Single-residue edits to a nanobody designed against YoeB

The target was the bacterial endoribonuclease YoeB, with the sequence: MNKIFSDVAWQHYLYWQSEDKKILKKVNELLRDIDRNGNEGLGKPEPLKNELSGYWSRRITDVHRLIYSIDNDNIYIASCRGHY

The starting binder was a nanobody, numbered sequentially along its chain: EVQLVESGGGVVQPGGSLRLSCAASGFRFRLYPMYWYRQAAGIERELIAYINVNGSTNYVDSVKGRFTISRDNSENTMYLQMNSLRAEDTGLYYCARTDVLDLLRGGSPDDFDHWGQGTLVTVSS

Predicted starting complex, target first:
């Protein structure tokens, strides 16, 4: 699937690349798992509600989440840093 | 510069139909969930429908089955097809864009970073 980063999510990804490569590896692992399994699998995937319905959350760490949405062809990454 | 321009409002009889458009410019439209709100006189703006980046849609109960939200990412435009209009649907209709992070942190509609000017819909006999 294509990985489509929001501008903010891309800045988060670059931040991990320079500041914590263990977290970057976890983000990449989650993205590969989404590609294989959709909204099931690693990181306790949970659907978001209300105005964010259609987005999902997976745990990167205790304090960081991957916020994403998928269609048949794409993973839309809204955030990969921060707790919500 | 981010701009949202609503159009398609007008006067219709009860049971009639209108199609609203929200033309967007100045940002990567396909990366943002988009929202329709309405405001009747003397009432706060209320969310009526939204469409996510993956095309999934959500509606409040009062418009389900009558209104259809859609988006065309190639034209940077969101639509609201309104059928079976009622007097209660009268109001100013706004489109809005926000950052997903602002919503995740519990932002309110008044905290949305960009709104259109509104387009007036009047349903009267």
């Amino acid at each position: 699937m294509n990985k489509i980063f929001s501008d903010v999510a891309w800045q988060h990804y670059l931040y991990w690349q320079s500041e914590d490569k263990k977290i970057l590896k976890k983000v990449n692992e989650l993205l590969r798992d989404i590609d294989r399994n959709g909204n099931e699998g690693l990181g306790k995937p949970e659907p978001l509600k209300n105005e964010l319905s259609g987005y999902w959350s997976r745990r990167i760490t205790d304090v960081h989440r991957l916020i994403y949405s998928i269609d048949n062809d794409n993973i839309y990454i809204a955030s990969c840093r921060g707790h919500y | 510069e981010v701009q949202l321009v609503e159009s398609g409002g007008g006067v219709v009889q009860p049971g009639g139909s209108l199609r609203l458009s929200c033309a967007a410019s100045g940002f990567r439209f396909r990366l943002y969930p988009m929202y329709w709100y309405r405001q009747a006189a003397g009432i706060e703006r209320e969310l009526i429908a939204y469409i996510n980046v993956n095309g999934s849609t959500n509606y409040v109960d009062s418009v389900k089955g009558r209104f259809t939200i859609s988006r065309d990412n190639s034209e940077n435009t969101m639509y609201l097809q309104m059928n079976s209009l009622r007097a209660e649907d009268t109001g100013l209709y706004y489109c809005a864009r926000t950052d997903v992070l602002d919503l995740l942190r519990g932002g309110s509609p008044d905290d949305f970073d960009h709104w259109g000017q509104g387009t007036l819909v009047t349903v009267s006999s």

All structures and binding outcomes were computed by structure prediction, and none was measured experimentally.

The first round made the CDR3 edit L104->D, and predicted affinity came out behind that of the template (the best design so far, here the starting nanobody). Binder L104 had rested against target L52, I67 and Y84, whereas the aspartate variant could not be placed reliably. A short, charged side chain was probably a poor match for this hydrophobic patch, and the edit was dropped.

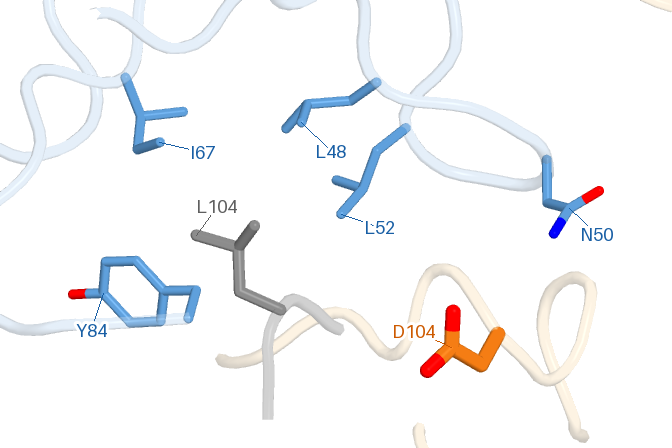
L104->D laid onto the template's pose, with the old side chain gray, the new one orange, and target L48, N50, L52, I67 and Y84 blue. In every panel, a dashed line is a polar contact in that particular model; the text counts only contacts that most of the models share.

Introducing D99->K into CDR3 lowered the predicted affinity. Binder D99 had made no consistent contact with the target, and the lysine variant had no dependable pose. Direct contacts did not explain the decline, although reversing the charge may have disturbed the loop. The template kept D99.

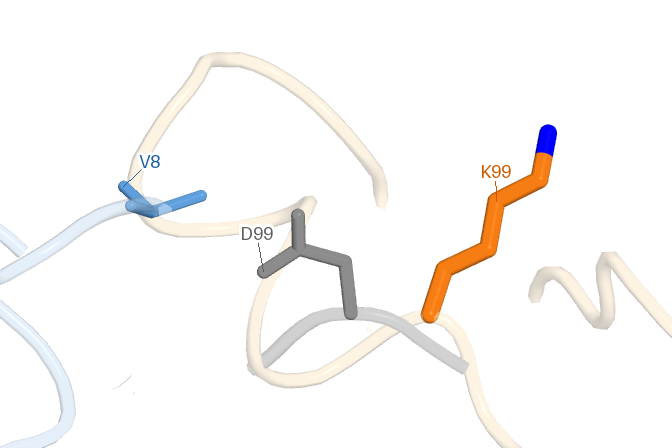
D99->K, shown with target V8.

For the L101->I variant, also in CDR3, expected affinity stayed about level with the template. Leucine had touched target V8 and Y84, while isoleucine reached only V8. Elsewhere, binder N52 exchanged a hydrogen bond to the backbone of target S53 for one to S69, and binder N54 met target D71. These gains and losses may have offset each other, and L101 was retained.

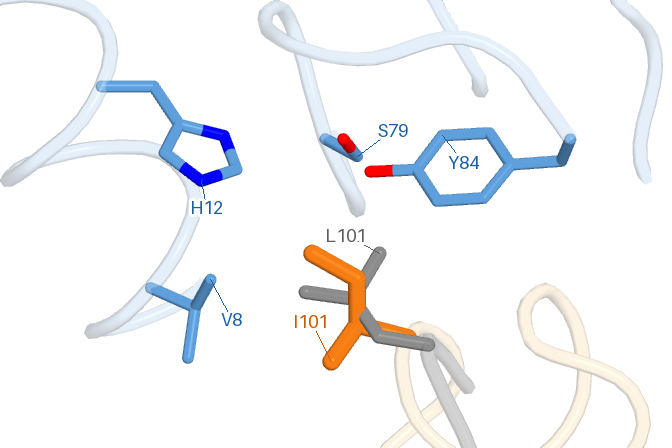
L101->I, shown with target V8, H12, S79 and Y84.

The fourth round, L31->F in CDR1, was a large predicted improvement. Leucine had only grazed target I4. Phenylalanine lay against target I4, F5, S6, Y76, I77 and A78, and its backbone formed a hydrogen bond with Y55. The broad ring appeared to cover a largely nonpolar surface that leucine had left unused.

The binder also shifted on the target. Its R30 gained a hydrogen bond to target S69 and contact with Y76, and its N52 bonded to the backbone of target N50, while binder Y35 and Y50 lost their hydrogen bonds to the target backbone. This variant became the template.

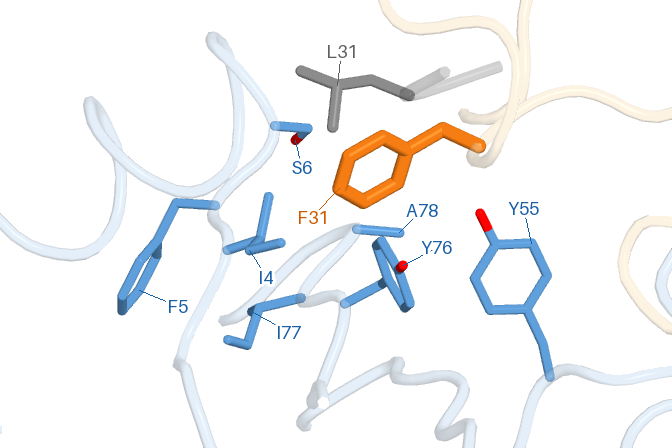
L31->F, shown with target I4, F5, S6, Y55, Y76, I77 and A78.

The next edit, L104->E, produced a steep decline from the template in computed affinity. Glutamate gave up the leucine's contacts with target L52, I67 and Y84 and instead formed a salt bridge with target R81. Binder L101 gained contact with target A78, and binder L103 with target Y84. The new interactions apparently could not make up for removing leucine from the hydrophobic patch, and the edit was discarded.

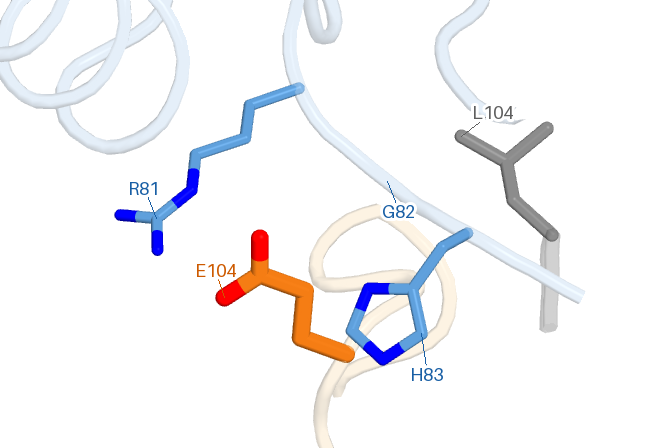
L104->E near target R81, G82 and H83, with the template laid onto the variant's pose.

For the binder carrying L104->K, modelled association was strongly disfavored relative to the template. With the leucine against target L52, I67 and Y84 replaced, no reliable pose emerged. Both signs of charge had now fared poorly here, which suggested a need for nonpolar character. L104 remained.

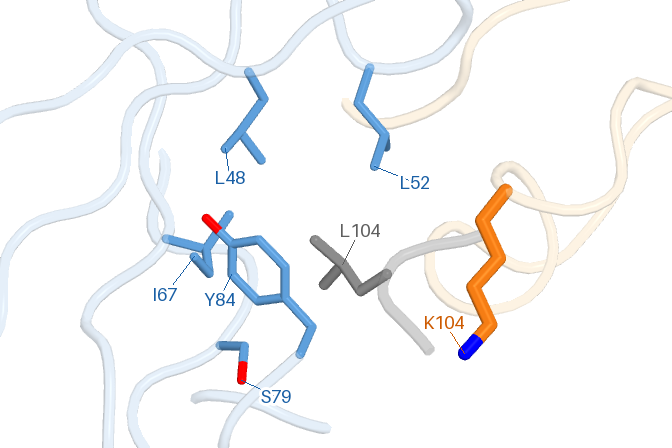
L104->K laid onto the template's pose, with target L48, L52, I67, S79 and Y84.

The predicted affinity of the L104->M variant, set against the template, came out about even. Methionine contacted target L52, I67 and Y84 just as leucine had, consistent with a flexible hydrophobic side chain of similar volume filling the same space. It offered no clear advantage and was not carried forward.

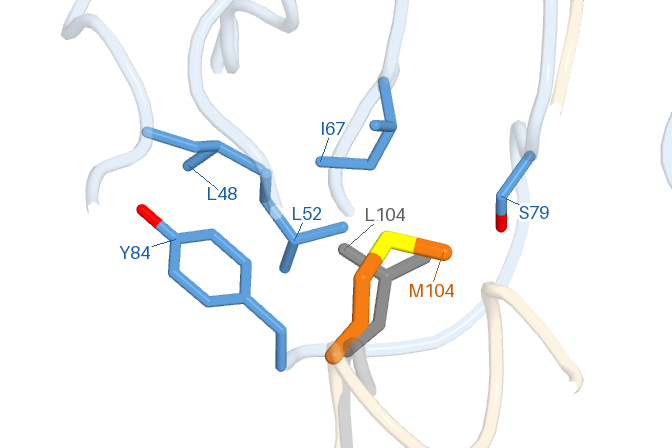
L104->M, shown with target L48, L52, I67, S79 and Y84.

Introducing L104->H lowered the binder's expected affinity. Histidine held none of the leucine's contacts with target L52, I67 and Y84 and found no lasting replacement. The effect spread along CDR3, as binder L101 lost target V8 and binder L103 lost target L52. A polar ring seemed unable to hold the loop against this surface, and the template was unchanged.

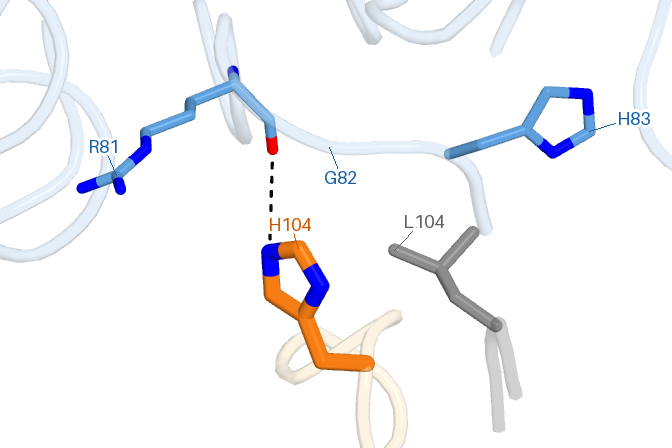
L104->H near target R81, G82 and H83, with the template laid onto the variant's pose.

For the V53->H variant, in CDR2, predicted affinity fell relative to the template. Histidine kept the valine's contacts with target G54 and Y55 and added a hydrogen bond to target S69, but binder R30 lost its own bond to that serine. Binder R28 went from a salt bridge to simple contact with target D7, binder N52 lost target S53, and binder P33 gained target E51. The new hydrogen bond may merely have displaced an existing one while unsettling its neighbors. V53 was kept.

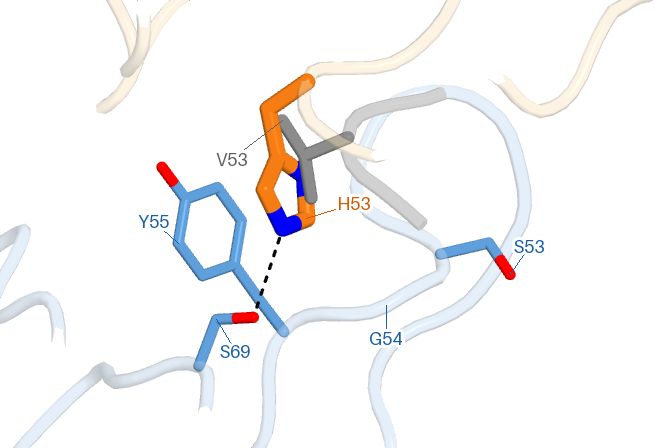
V53->H, shown with target S53, G54, Y55 and S69.

The tenth round, N52->L in CDR2, was a large predicted setback. Asparagine had hydrogen-bonded to the backbone of target N50 and lain against E51 and S53, whereas the leucine variant had no well-defined placement. A bulkier, branched side chain probably fitted poorly so close to this target loop, and the edit was dropped.

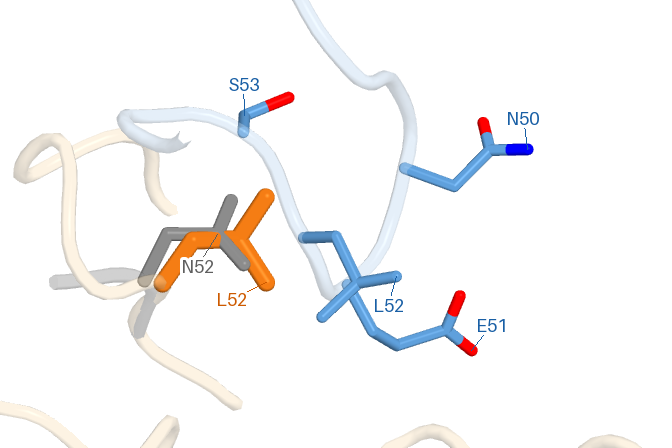
N52->L laid onto the template's pose, with target N50, E51, L52 and S53.

The CDR3 edit L103->Y registered a decline from the template in modelled affinity. Leucine had contacted target E51 and L52, but tyrosine made no persistent contact. Its larger, more rigid side chain may have been unable to occupy the same space, and L103 was retained.

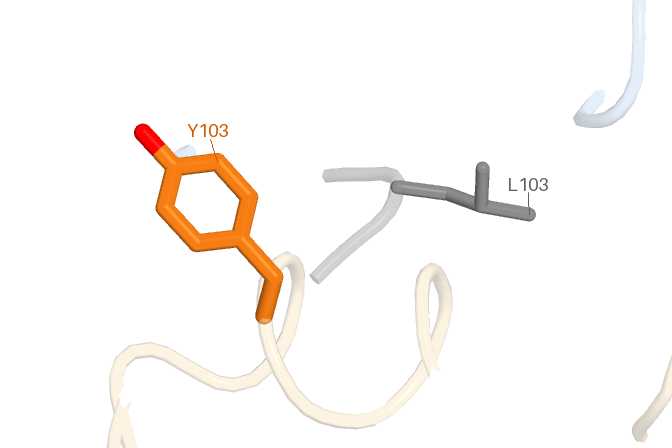
L103->Y, with the template laid onto the variant's pose and no target residue near enough to draw.

For the binder carrying Y50->I in CDR2, association was predicted to be strongly disfavored relative to the template. Tyrosine had spanned target N50 and E51, while isoleucine touched only E51, and the pose moved. Binder Y35 and N52 gained hydrogen bonds to the target backbone, and binder L47 met target E51. However, binder R30 lost target S69 and Y76, and binder F31 lost target F5. The tyrosine, which was kept, therefore seemed to support the orientation in which CDR1 fitted well.

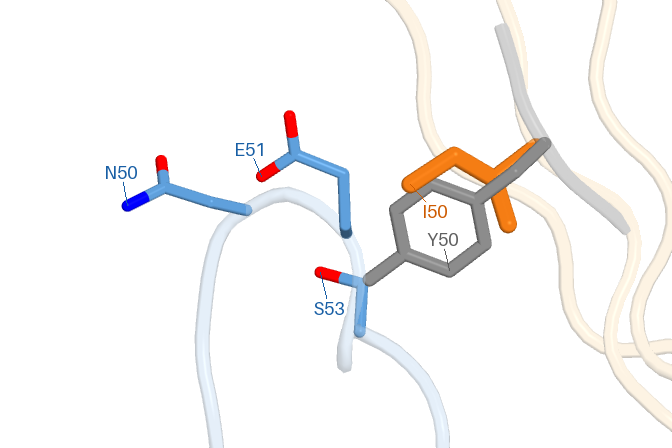
Y50->I near target N50, E51 and S53, with the template laid onto the variant's pose.

The computed affinity of the R28->T variant, in CDR1, came out ahead of the template. Arginine had formed a salt bridge with target D7, whereas threonine had no stable contact with the target. The contacts did not account for the gain, although exposed salt bridges often contribute little, because they compete with water and restrain a flexible side chain. The variant, carrying T28 and F31, became the template.

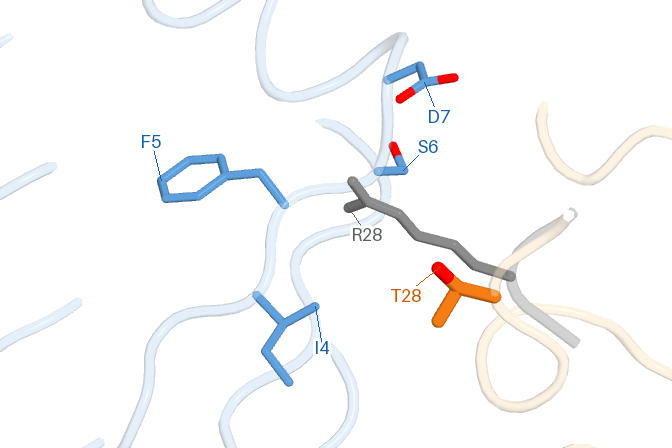
R28->T, shown with target I4, F5, S6 and D7.

Introducing N52->A into this template raised its predicted affinity. Alanine kept contact with target S53 but gave up the asparagine's contact with target E51 and its hydrogen bond to the N50 backbone. In exchange, binder P33 met target E51, and binder N54 touched and hydrogen-bonded to target S53. Together with the leucine result, this suggested that small size was the useful property, allowing neighboring residues to settle against the target loop. A52 joined T28 and F31 in the template.

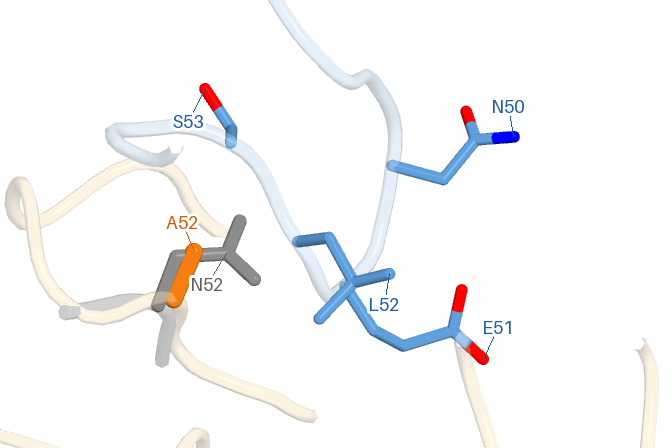
N52->A, shown with target N50, E51, L52 and S53.

For the P33->Y variant, in CDR1, expected affinity fell sharply. Proline had touched only target E51. Tyrosine reached target E51, L52 and Y55 and hydrogen-bonded to the backbone of L52 and S53. Around it, however, binder Y35 lost target E51, binder Y50 lost target N50, and binder N54 lost its bond to target S53. The large ring may have made its contacts at its neighbors' expense, or removing proline may have altered the loop. P33 stayed.

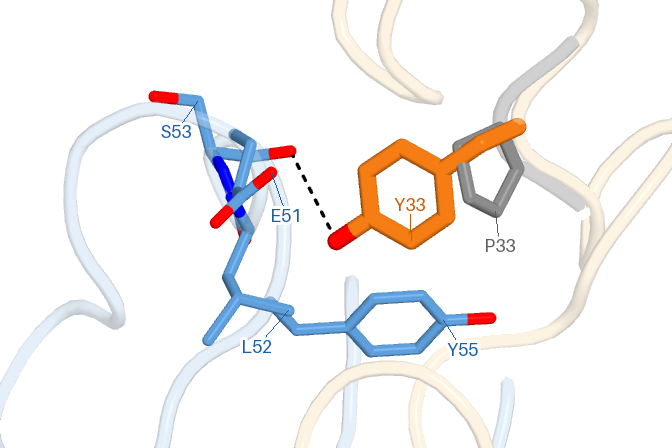
P33->Y, shown with target E51, L52, S53 and Y55.

The sixteenth round, A52->H, was a major setback in predicted binding. Alanine had sat against target S53, and the histidine variant could not be positioned with any certainty. Leucine and histidine differ in polarity but are both larger than asparagine and alanine, so crowding was the simplest explanation for the series at this position. The template kept A52.

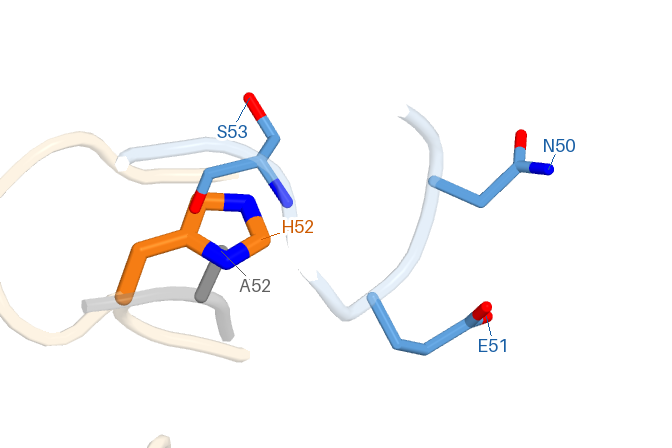
A52->H, shown with target N50, E51 and S53.

The edit L104->V brought a decline from the template in computed affinity. Valine preserved the leucine's contacts with target L52 and Y84 but did not reach I67, and binder N54 lost its hydrogen bond to target S53. Hydrophobicity alone thus seemed insufficient without the length of leucine or methionine, and the edit was not adopted.

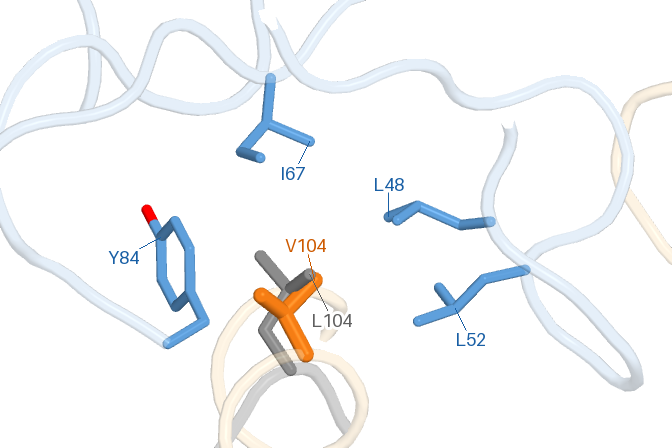
L104->V, shown with target L48, L52, I67 and Y84.

For the binder carrying F31->I, modelled association was heavily disfavored relative to the template. Isoleucine kept the backbone hydrogen bond to target Y55 and the contact with Y76, but lost I4, F5, S6, I77 and A78. Binder R30 traded its hydrogen bonds to target S69 and the I70 backbone for a salt bridge with D71, and binder N54 lost its bond to target S53. Like leucine, isoleucine apparently lacked the reach and flat surface of the aromatic ring. F31 was retained.

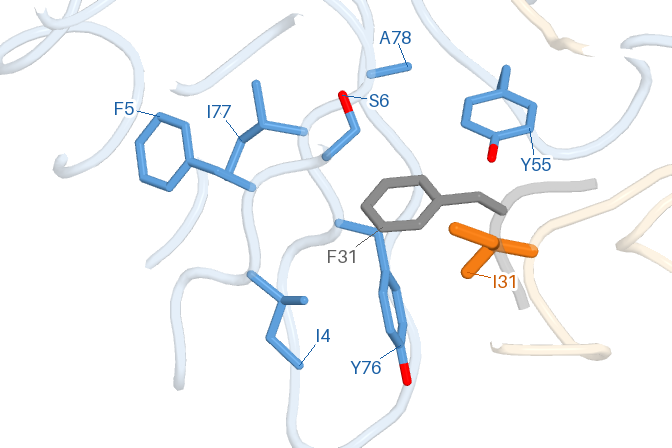
F31->I, shown with target I4, F5, S6, Y55, Y76, I77 and A78.

The predicted affinity of the L104->Y variant came out far behind the template. Tyrosine still touched target I67, but left L52 and Y84 for L48, S57, R65 and H83. Binder A52 gained target E51, and binder N54 replaced its hydrogen bond to target S53 with one between their backbones. Binder R30 lost its bonds to target S69 and I70. The ring was probably too large for the leucine's site, disturbing other parts of the interface, and the edit was dropped.

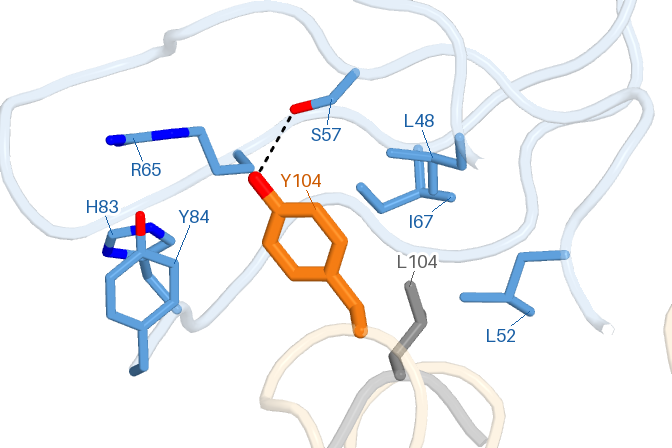
L104->Y, shown with target L48, L52, S57, R65, I67, H83 and Y84.

The best design overall combined R28->T, L31->F and N52->A. It was predicted to bind far better than the starting nanobody, and its interface was modelled with confidence.

Its sequence was: EVQLVESGGGVVQPGGSLRLSCAASGFTFRFYPMYWYRQAAGIERELIAYIAVNGSTNYVDSVKGRFTISRDNSENTMYLQMNSLRAEDTGLYYCARTDVLDLLRGGSPDDFDHWGQGTLVTVSS

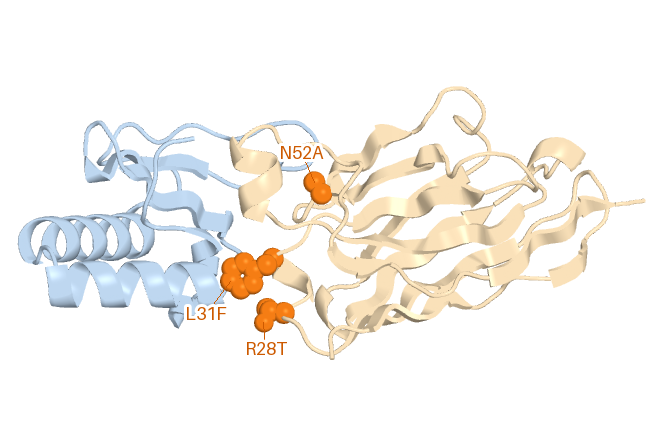
The whole final complex, with the target pale blue, the binder pale orange, and the side chains of binder T28, F31 and A52 as orange spheres.

Taken together, the predictions favored a binder anchored by hydrophobic side chains in CDR1 and CDR3. Binder position 31 was best served by phenylalanine, whose ring covered target I4 to S6 and Y76 to A78 as neither leucine nor isoleucine did. Binder position 104 called for a medium-sized nonpolar residue, leucine or methionine, against target L52, I67 and Y84. Beside it, leucine or isoleucine suited position 101, and leucine was preferred to tyrosine at 103. Along the target loop from N50 to Y55, the favored binder had tyrosine at 50, a small alanine at 52, and compact residues at 33 and 53. Binder R30, though never edited, supplied hydrogen bonds to target S69 and I70, and threonine was preferred to a salt-bridging arginine at binder position 28.

The predictions disfavored charged, ring-bearing or shorter side chains at binder position 104, added bulk at 33, 52 and 53, and charge reversal at 99. A new hydrogen bond or salt bridge gave no expected benefit when it came at the cost of either hydrophobic anchor.